Substitutions in a nanobody against 8-oxo-dGTP diphosphatase

The target was 8-oxo-dGTP diphosphatase from Bacillota: MLEVSAAILEQDGKILICQRSASKSCGLLWEFPGGKKEPHETIAQSLVRECQEELGITICKPVFFADVILPDKNLHLNFFKTAIQSGCLTRKEHAAFAWISPDEIGQYTFCPSDQQMLATVSLNALFQPYSSCQDKD

The starting nanobody, numbered sequentially like the target: QVQLVESGGGLVRTGGSLRLSCAASGSSIRKLPMKWYRQAPGLQREWIATIGLNNNIGYASSVEGRFTGSRENEETVYLYLNNLEPEDTAVYYCEVLDLTSFETYWGQGTQVTVSS

Nothing was measured in a laboratory, so every structure and outcome here is a computed prediction.

The first step changed the binder's K to P at position 35 and L to I at 97, and the variant was predicted to perform like the reference, the starting design. K35, in CDR1, had hydrogen-bonded to the backbone of target K24, and L97, in CDR3, had packed against target P112. Proline cannot donate that bond, but the variant's pose was too uncertain to explain the tie. The reference was kept.

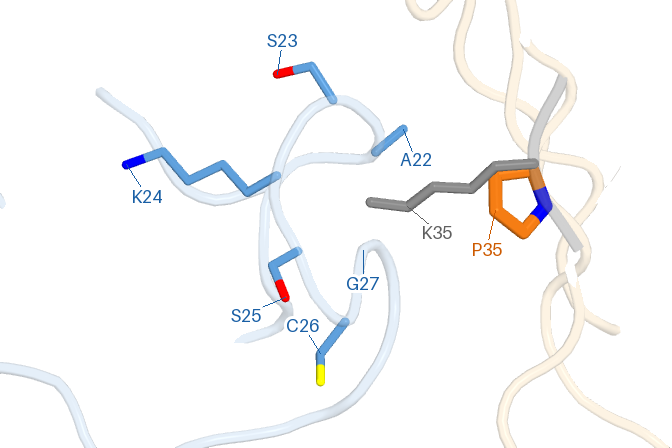
K to P at position 35 beside target A22 through G27, with the old side chain gray, the new one orange and target residues blue. Only one of the repeated predictions is pictured each time, with dashes for its possible hydrogen bonds; the description keeps to bonds found in a majority of the models.

Against the reference, L to E at position 32 with G to Y at 58 was predicted to give a poorer binder. L32 in CDR1 had grazed target L29 and T109, and G58 in CDR2 had grazed target A22. No reliable pose emerged, though a bulky ring replacing glycine may have crowded the interface.

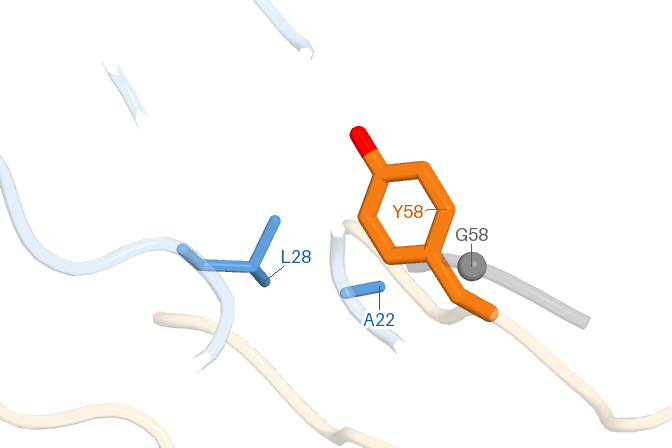
G to Y at position 58, with target A22 and L28.

With G to Q at position 58 and L to I at 97, the predicted interaction suffered. The new contacts could not be established. Since I97 had already appeared in a neutral pair, suspicion fell on the longer side chain beside target A22.

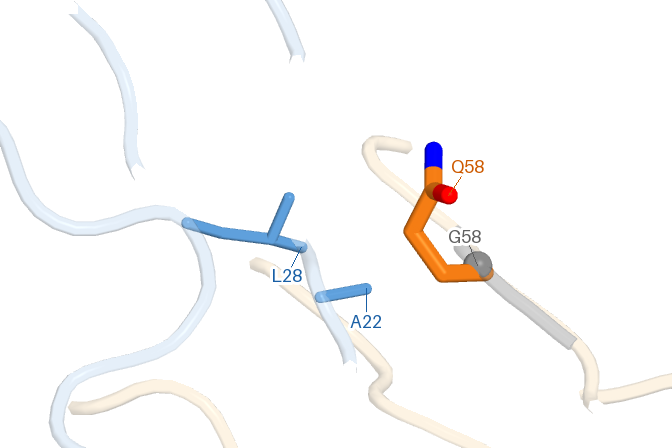
G to Q at position 58, overlaid on the earlier pose, with target A22 and L28.

The model suggested that L to V at position 32, L to E at 99, F to L at 102 and E to Y at 103 left affinity lower than before. In CDR3, L99 and F102 had packed on target P112, while the F102 backbone hydrogen-bonded to target K73 and E103 brushed that lysine. The variant had no dependable pose, but a charge at 99 would be a poor partner for proline's nonpolar ring.

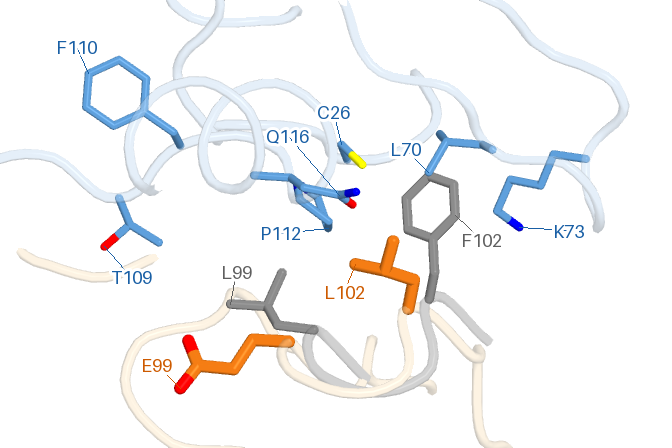
F to L at position 102 and L to E at 99, with target residues including K73, T109 and P112.

A binder carrying L to Q at position 53, N to G at 55, N to R at 56 and F to D at 102 far outperformed the reference in predicted binding. In CDR2, Q53 hydrogen-bonded to target T109, where leucine had made no steady contact, while position 55 still made none. R56 kept asparagine's hydrogen bond to target Q19 and its packing on L28. D102 still packed on target P112, and a salt bridge to K73 replaced the backbone bond. The new polar pairings plausibly helped, although neither was tested alone. This variant became the reference.

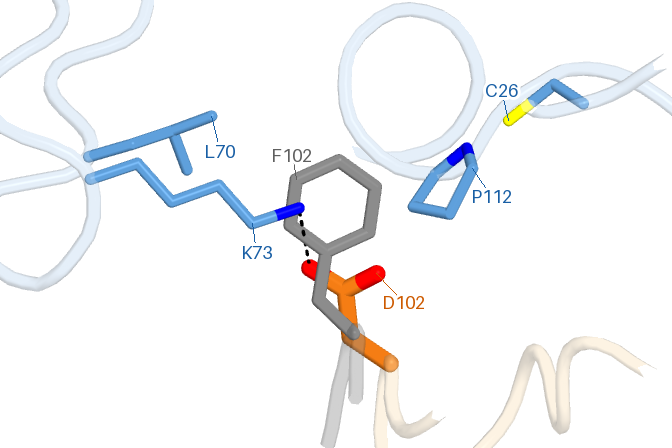
F to D at position 102, with target C26, L70, K73 and P112.

When I to M at position 51 and R to L at 56 were assessed, the binder fell far below the reference in the prediction. I51, in CDR2, had only skimmed target L28, whereas R56 had packed on it and bonded to Q19. The pose was unresolved, but a leucine side chain cannot form that hydrogen bond.

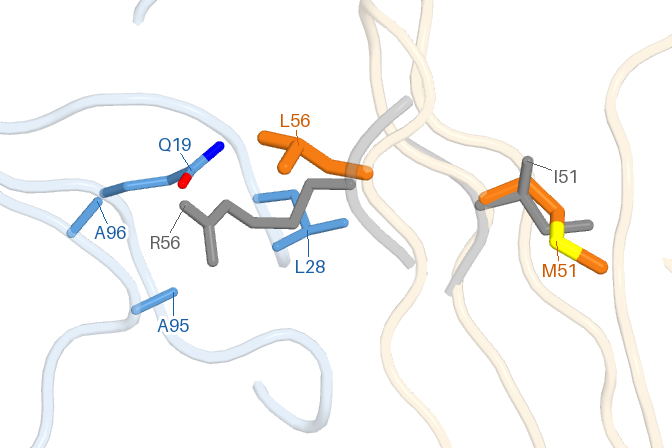
R to L at position 56 and I to M at 51, with target Q19, L28, A95 and A96.

Q to I at position 53, R to L at 56, D to F at 102 and T to D at 104 were predicted to make a much poorer binder. T104, in CDR3, had no steady contact. The other substitutions removed the polar groups that met target T109, Q19 and K73, a likely cost, though no trustworthy pose confirmed it.

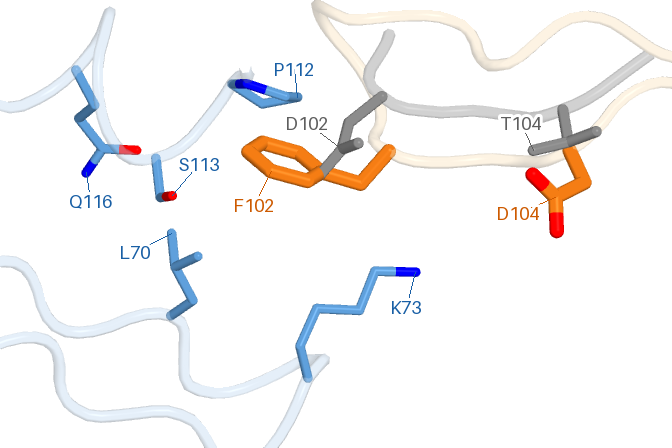
D to F at position 102 and T to D at 104, with target residues including K73 and P112.

After L to I at position 32, I to W at 51, R to H at 56 and D to L at 102, the computed interaction suffered badly. L32 and I51 had made only glancing contacts. Leucine could not pair with the charge of target K73, and histidine may have fitted Q19 poorly, but the binder could not be placed well enough to tell.

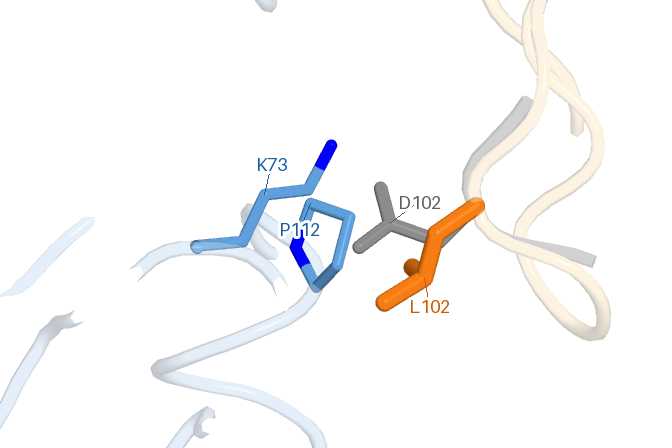
D to L at position 102, with target K73 and P112.

According to the model, G to S at position 58 with L to H at 97 left affinity far lower. G58 had lain lightly against target A22 and L28, and L97 against P112. With no firm pose, either crowding at 58 or a polar ring at a nonpolar contact could have been responsible.

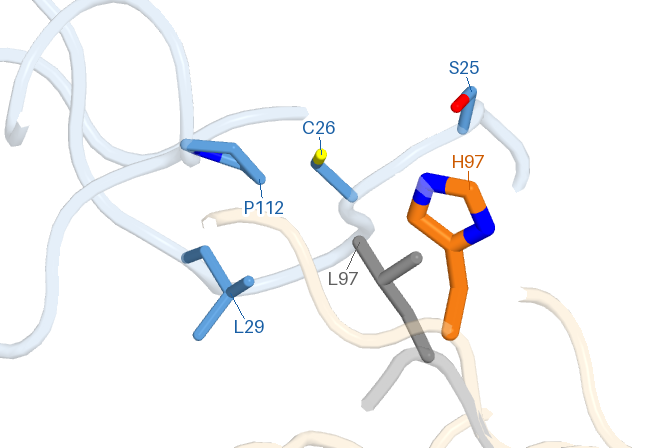
L to H at position 97, overlaid on the earlier pose, with target S25, C26, L29 and P112.

The binder with L to S at position 32 and M to I at 34 was predicted to bind far better than the reference. Neither new CDR1 residue touched the target steadily, and leucine's slight contact with target T109 disappeared. Elsewhere, D102 gained packing on target K73, while Q53 lost its hydrogen bond to T109. These contacts did not explain so large a gain, which may have come from how the loop settled. Both substitutions were carried into the new reference.

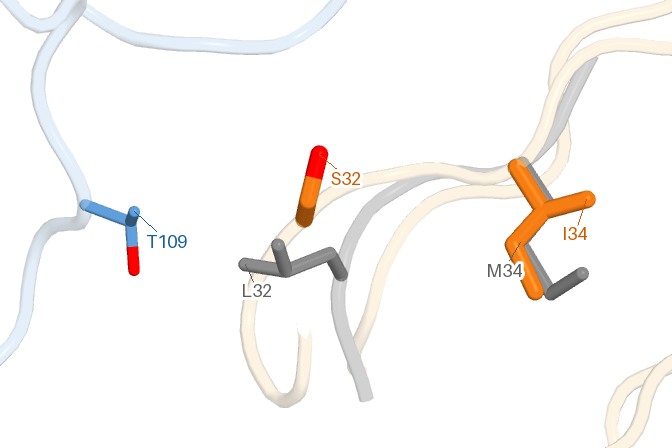
L to S at position 32 and M to I at 34, with target T109.

Assessed together, G to A at position 52 and D to A at 102 greatly underperformed the reference in modelled binding. A52, in CDR2, packed on target L28, which glycine had only grazed, and R56 gained a hydrogen bond to the backbone of target A95. However, A102 kept only the P112 contact and lost K73. That loss may have outweighed the additions, or the extra methyl at 52 may itself have been unwelcome.

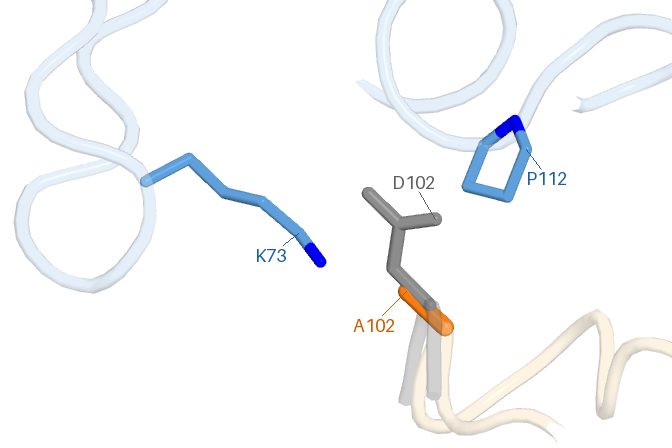
D to A at position 102, with target K73 and P112.

Against the reference, I to V at position 29 with R to E at 56 was predicted to yield a better binder. Position 29, in CDR1, had no steady target contact before or after. R56 by then only packed on target L28, whereas E56 both packed there and hydrogen-bonded to Q19. A carboxylate can accept a bond from glutamine's amide, which may explain the gain, although V29 could have contributed. This became the reference.

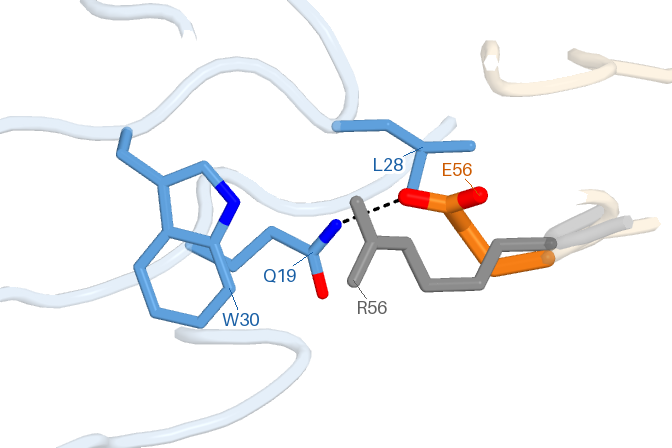
R to E at position 56, with target Q19, L28 and W30.

With I to L at position 51 and L to Q at 99, the predicted interaction suffered greatly. L99 had packed on target L29, T109 and P112, but Q99 only brushed those residues and F110. L51 lost isoleucine's faint contact with target L28. In addition, E56 stopped packing on L28, and D102 lost the salt bridge it made to K73 in the reference. A polar amide on this largely nonpolar patch may have loosened the whole interface.

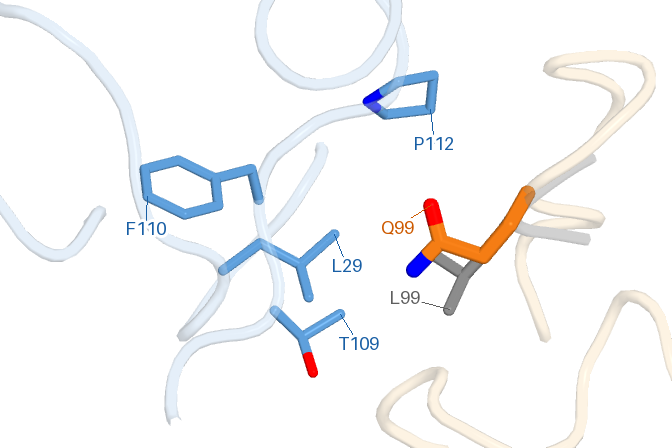
L to Q at position 99, with target L29, T109, F110 and P112.

The model suggested that S to L at position 32, Q to L at 53, E to N at 56 and D to F at 102, all returns to starting residues, left affinity much lower. L32 regained a slight touch on target T109 as position 53 lost one. N56 packed on target L28 without bonding to Q19, and F102 packed on L70 and P112 but gave up K73. The added hydrophobic contact apparently did not repay the lost polar ones.

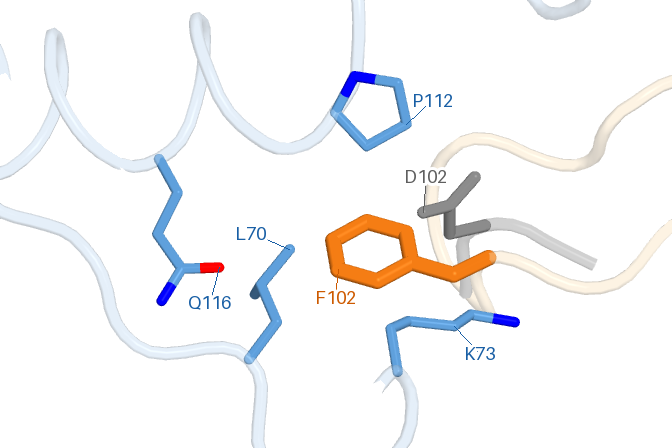
D to F at position 102, with target L70, K73, P112 and Q116.

A variant carrying K to I at position 35 and G to R at 58 fell far short of the reference in predicted binding. Its contacts were unresolved. Isoleucine could not replace lysine's hydrogen bond to the backbone of target K24, and arginine may have been too large for the space by A22.

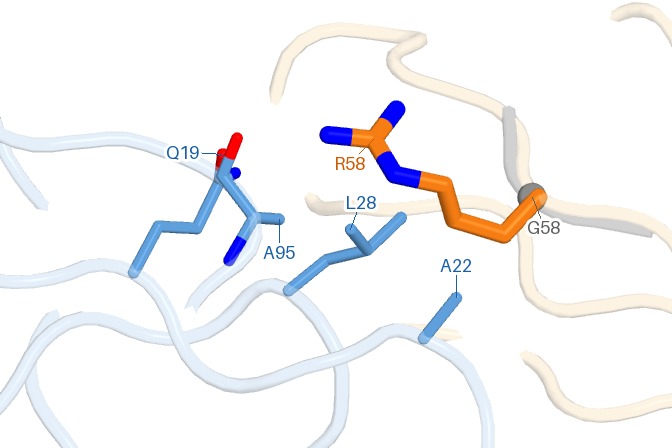
G to R at position 58, overlaid on the earlier pose, with target Q19, A22, L28 and A95.

On assessment, K to Y at position 31, K to D at 35, G to L at 52 and L to I at 97 were predicted to perform far worse than the reference. K31, in CDR1, had lightly touched target T109. No credible pose was found, but aspartate would not donate a bond to the target K24 backbone, and leucine at 52 may have crowded target L28.

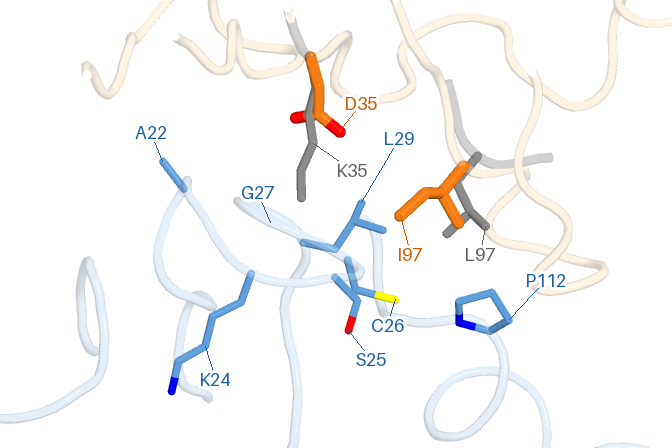
K to D at position 35 and L to I at 97, overlaid on the earlier pose, with target residues including K24 and P112.

Q to N at position 53, G to N at 58, L to M at 99 and D to Y at 102 were expected to leave a much poorer binder. Q53 and G58 had only skimmed the target, while L99 and D102 had both packed on its P112. Tyrosine removed the charge that paired with target K73, although the uncertain pose left the cause open.

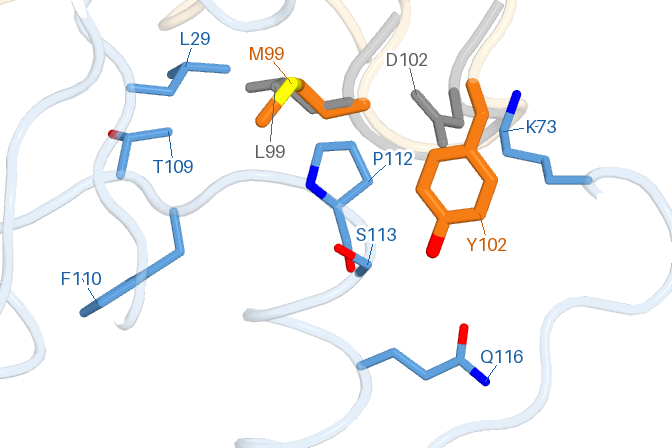
D to Y at position 102 and L to M at 99, overlaid on the earlier pose, with target residues including L29, K73 and P112.

With K to N at position 31, K to S at 35, E to L at 56 and L to M at 97, the modelled interaction suffered severely. N31 and S35 made no steady contact, so the bond to target K24 was gone, and L56 merely grazed Q19 and L28. M97 packed on target C26 as well as P112, but P33 lost its packing on target L28 and L99 its packing on L29. Losing both hydrogen bonds probably outweighed methionine's longer reach.

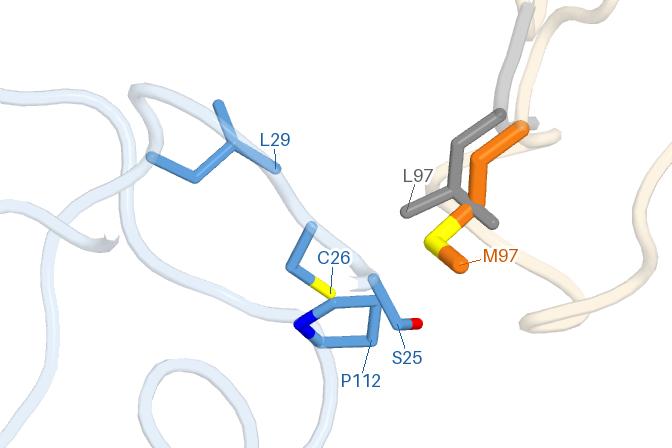
L to M at position 97, with target S25, C26, L29 and P112.

The best design carried V29, S32, I34, Q53, G55, E56 and D102. It had a confidently modelled interface and was predicted to bind far better than the start: QVQLVESGGGLVRTGGSLRLSCAASGSSVRKSPIKWYRQAPGLQREWIATIGQNGEIGYASSVEGRFTGSRENEETVYLYLNNLEPEDTAVYYCEVLDLTSDETYWGQGTQVTVSS

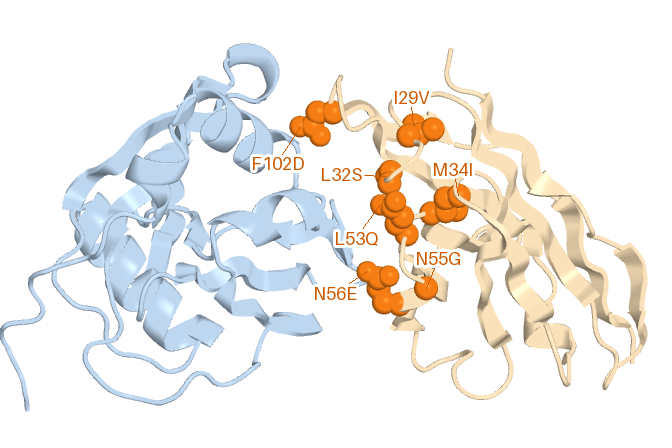
The whole final complex, with the target pale blue, the binder pale orange and side chains that differ from the start as orange spheres.

For this target, the predictions favored nonpolar packing supported by a few polar bonds. Binder P33 covered target L28 and L29, framework W47 lay on A22 and S23, and T50 packed on A22 and L28 while bonding to the A22 backbone. None of these was varied. Leucines at binder positions 97 and 99 suited target P112, with L99 also reaching L29 and T109.

Among the polar contacts, the predictions favored aspartate at binder position 102 for target K73, and a hydrogen-bonding side chain at 56, preferably glutamate, for target Q19 and L28. Lysine at 35 supplied the bond to the target K24 backbone, although an early variant without it held level. S32 and I34 were favored as a pair despite making no steady contact.

The predictions disfavored anything larger than glycine at 52 or 58, leucine at 56, polar residues at 97 or 99, and giving up the negative charge at 102. Because every step combined substitutions, each of these preferences remained an inference.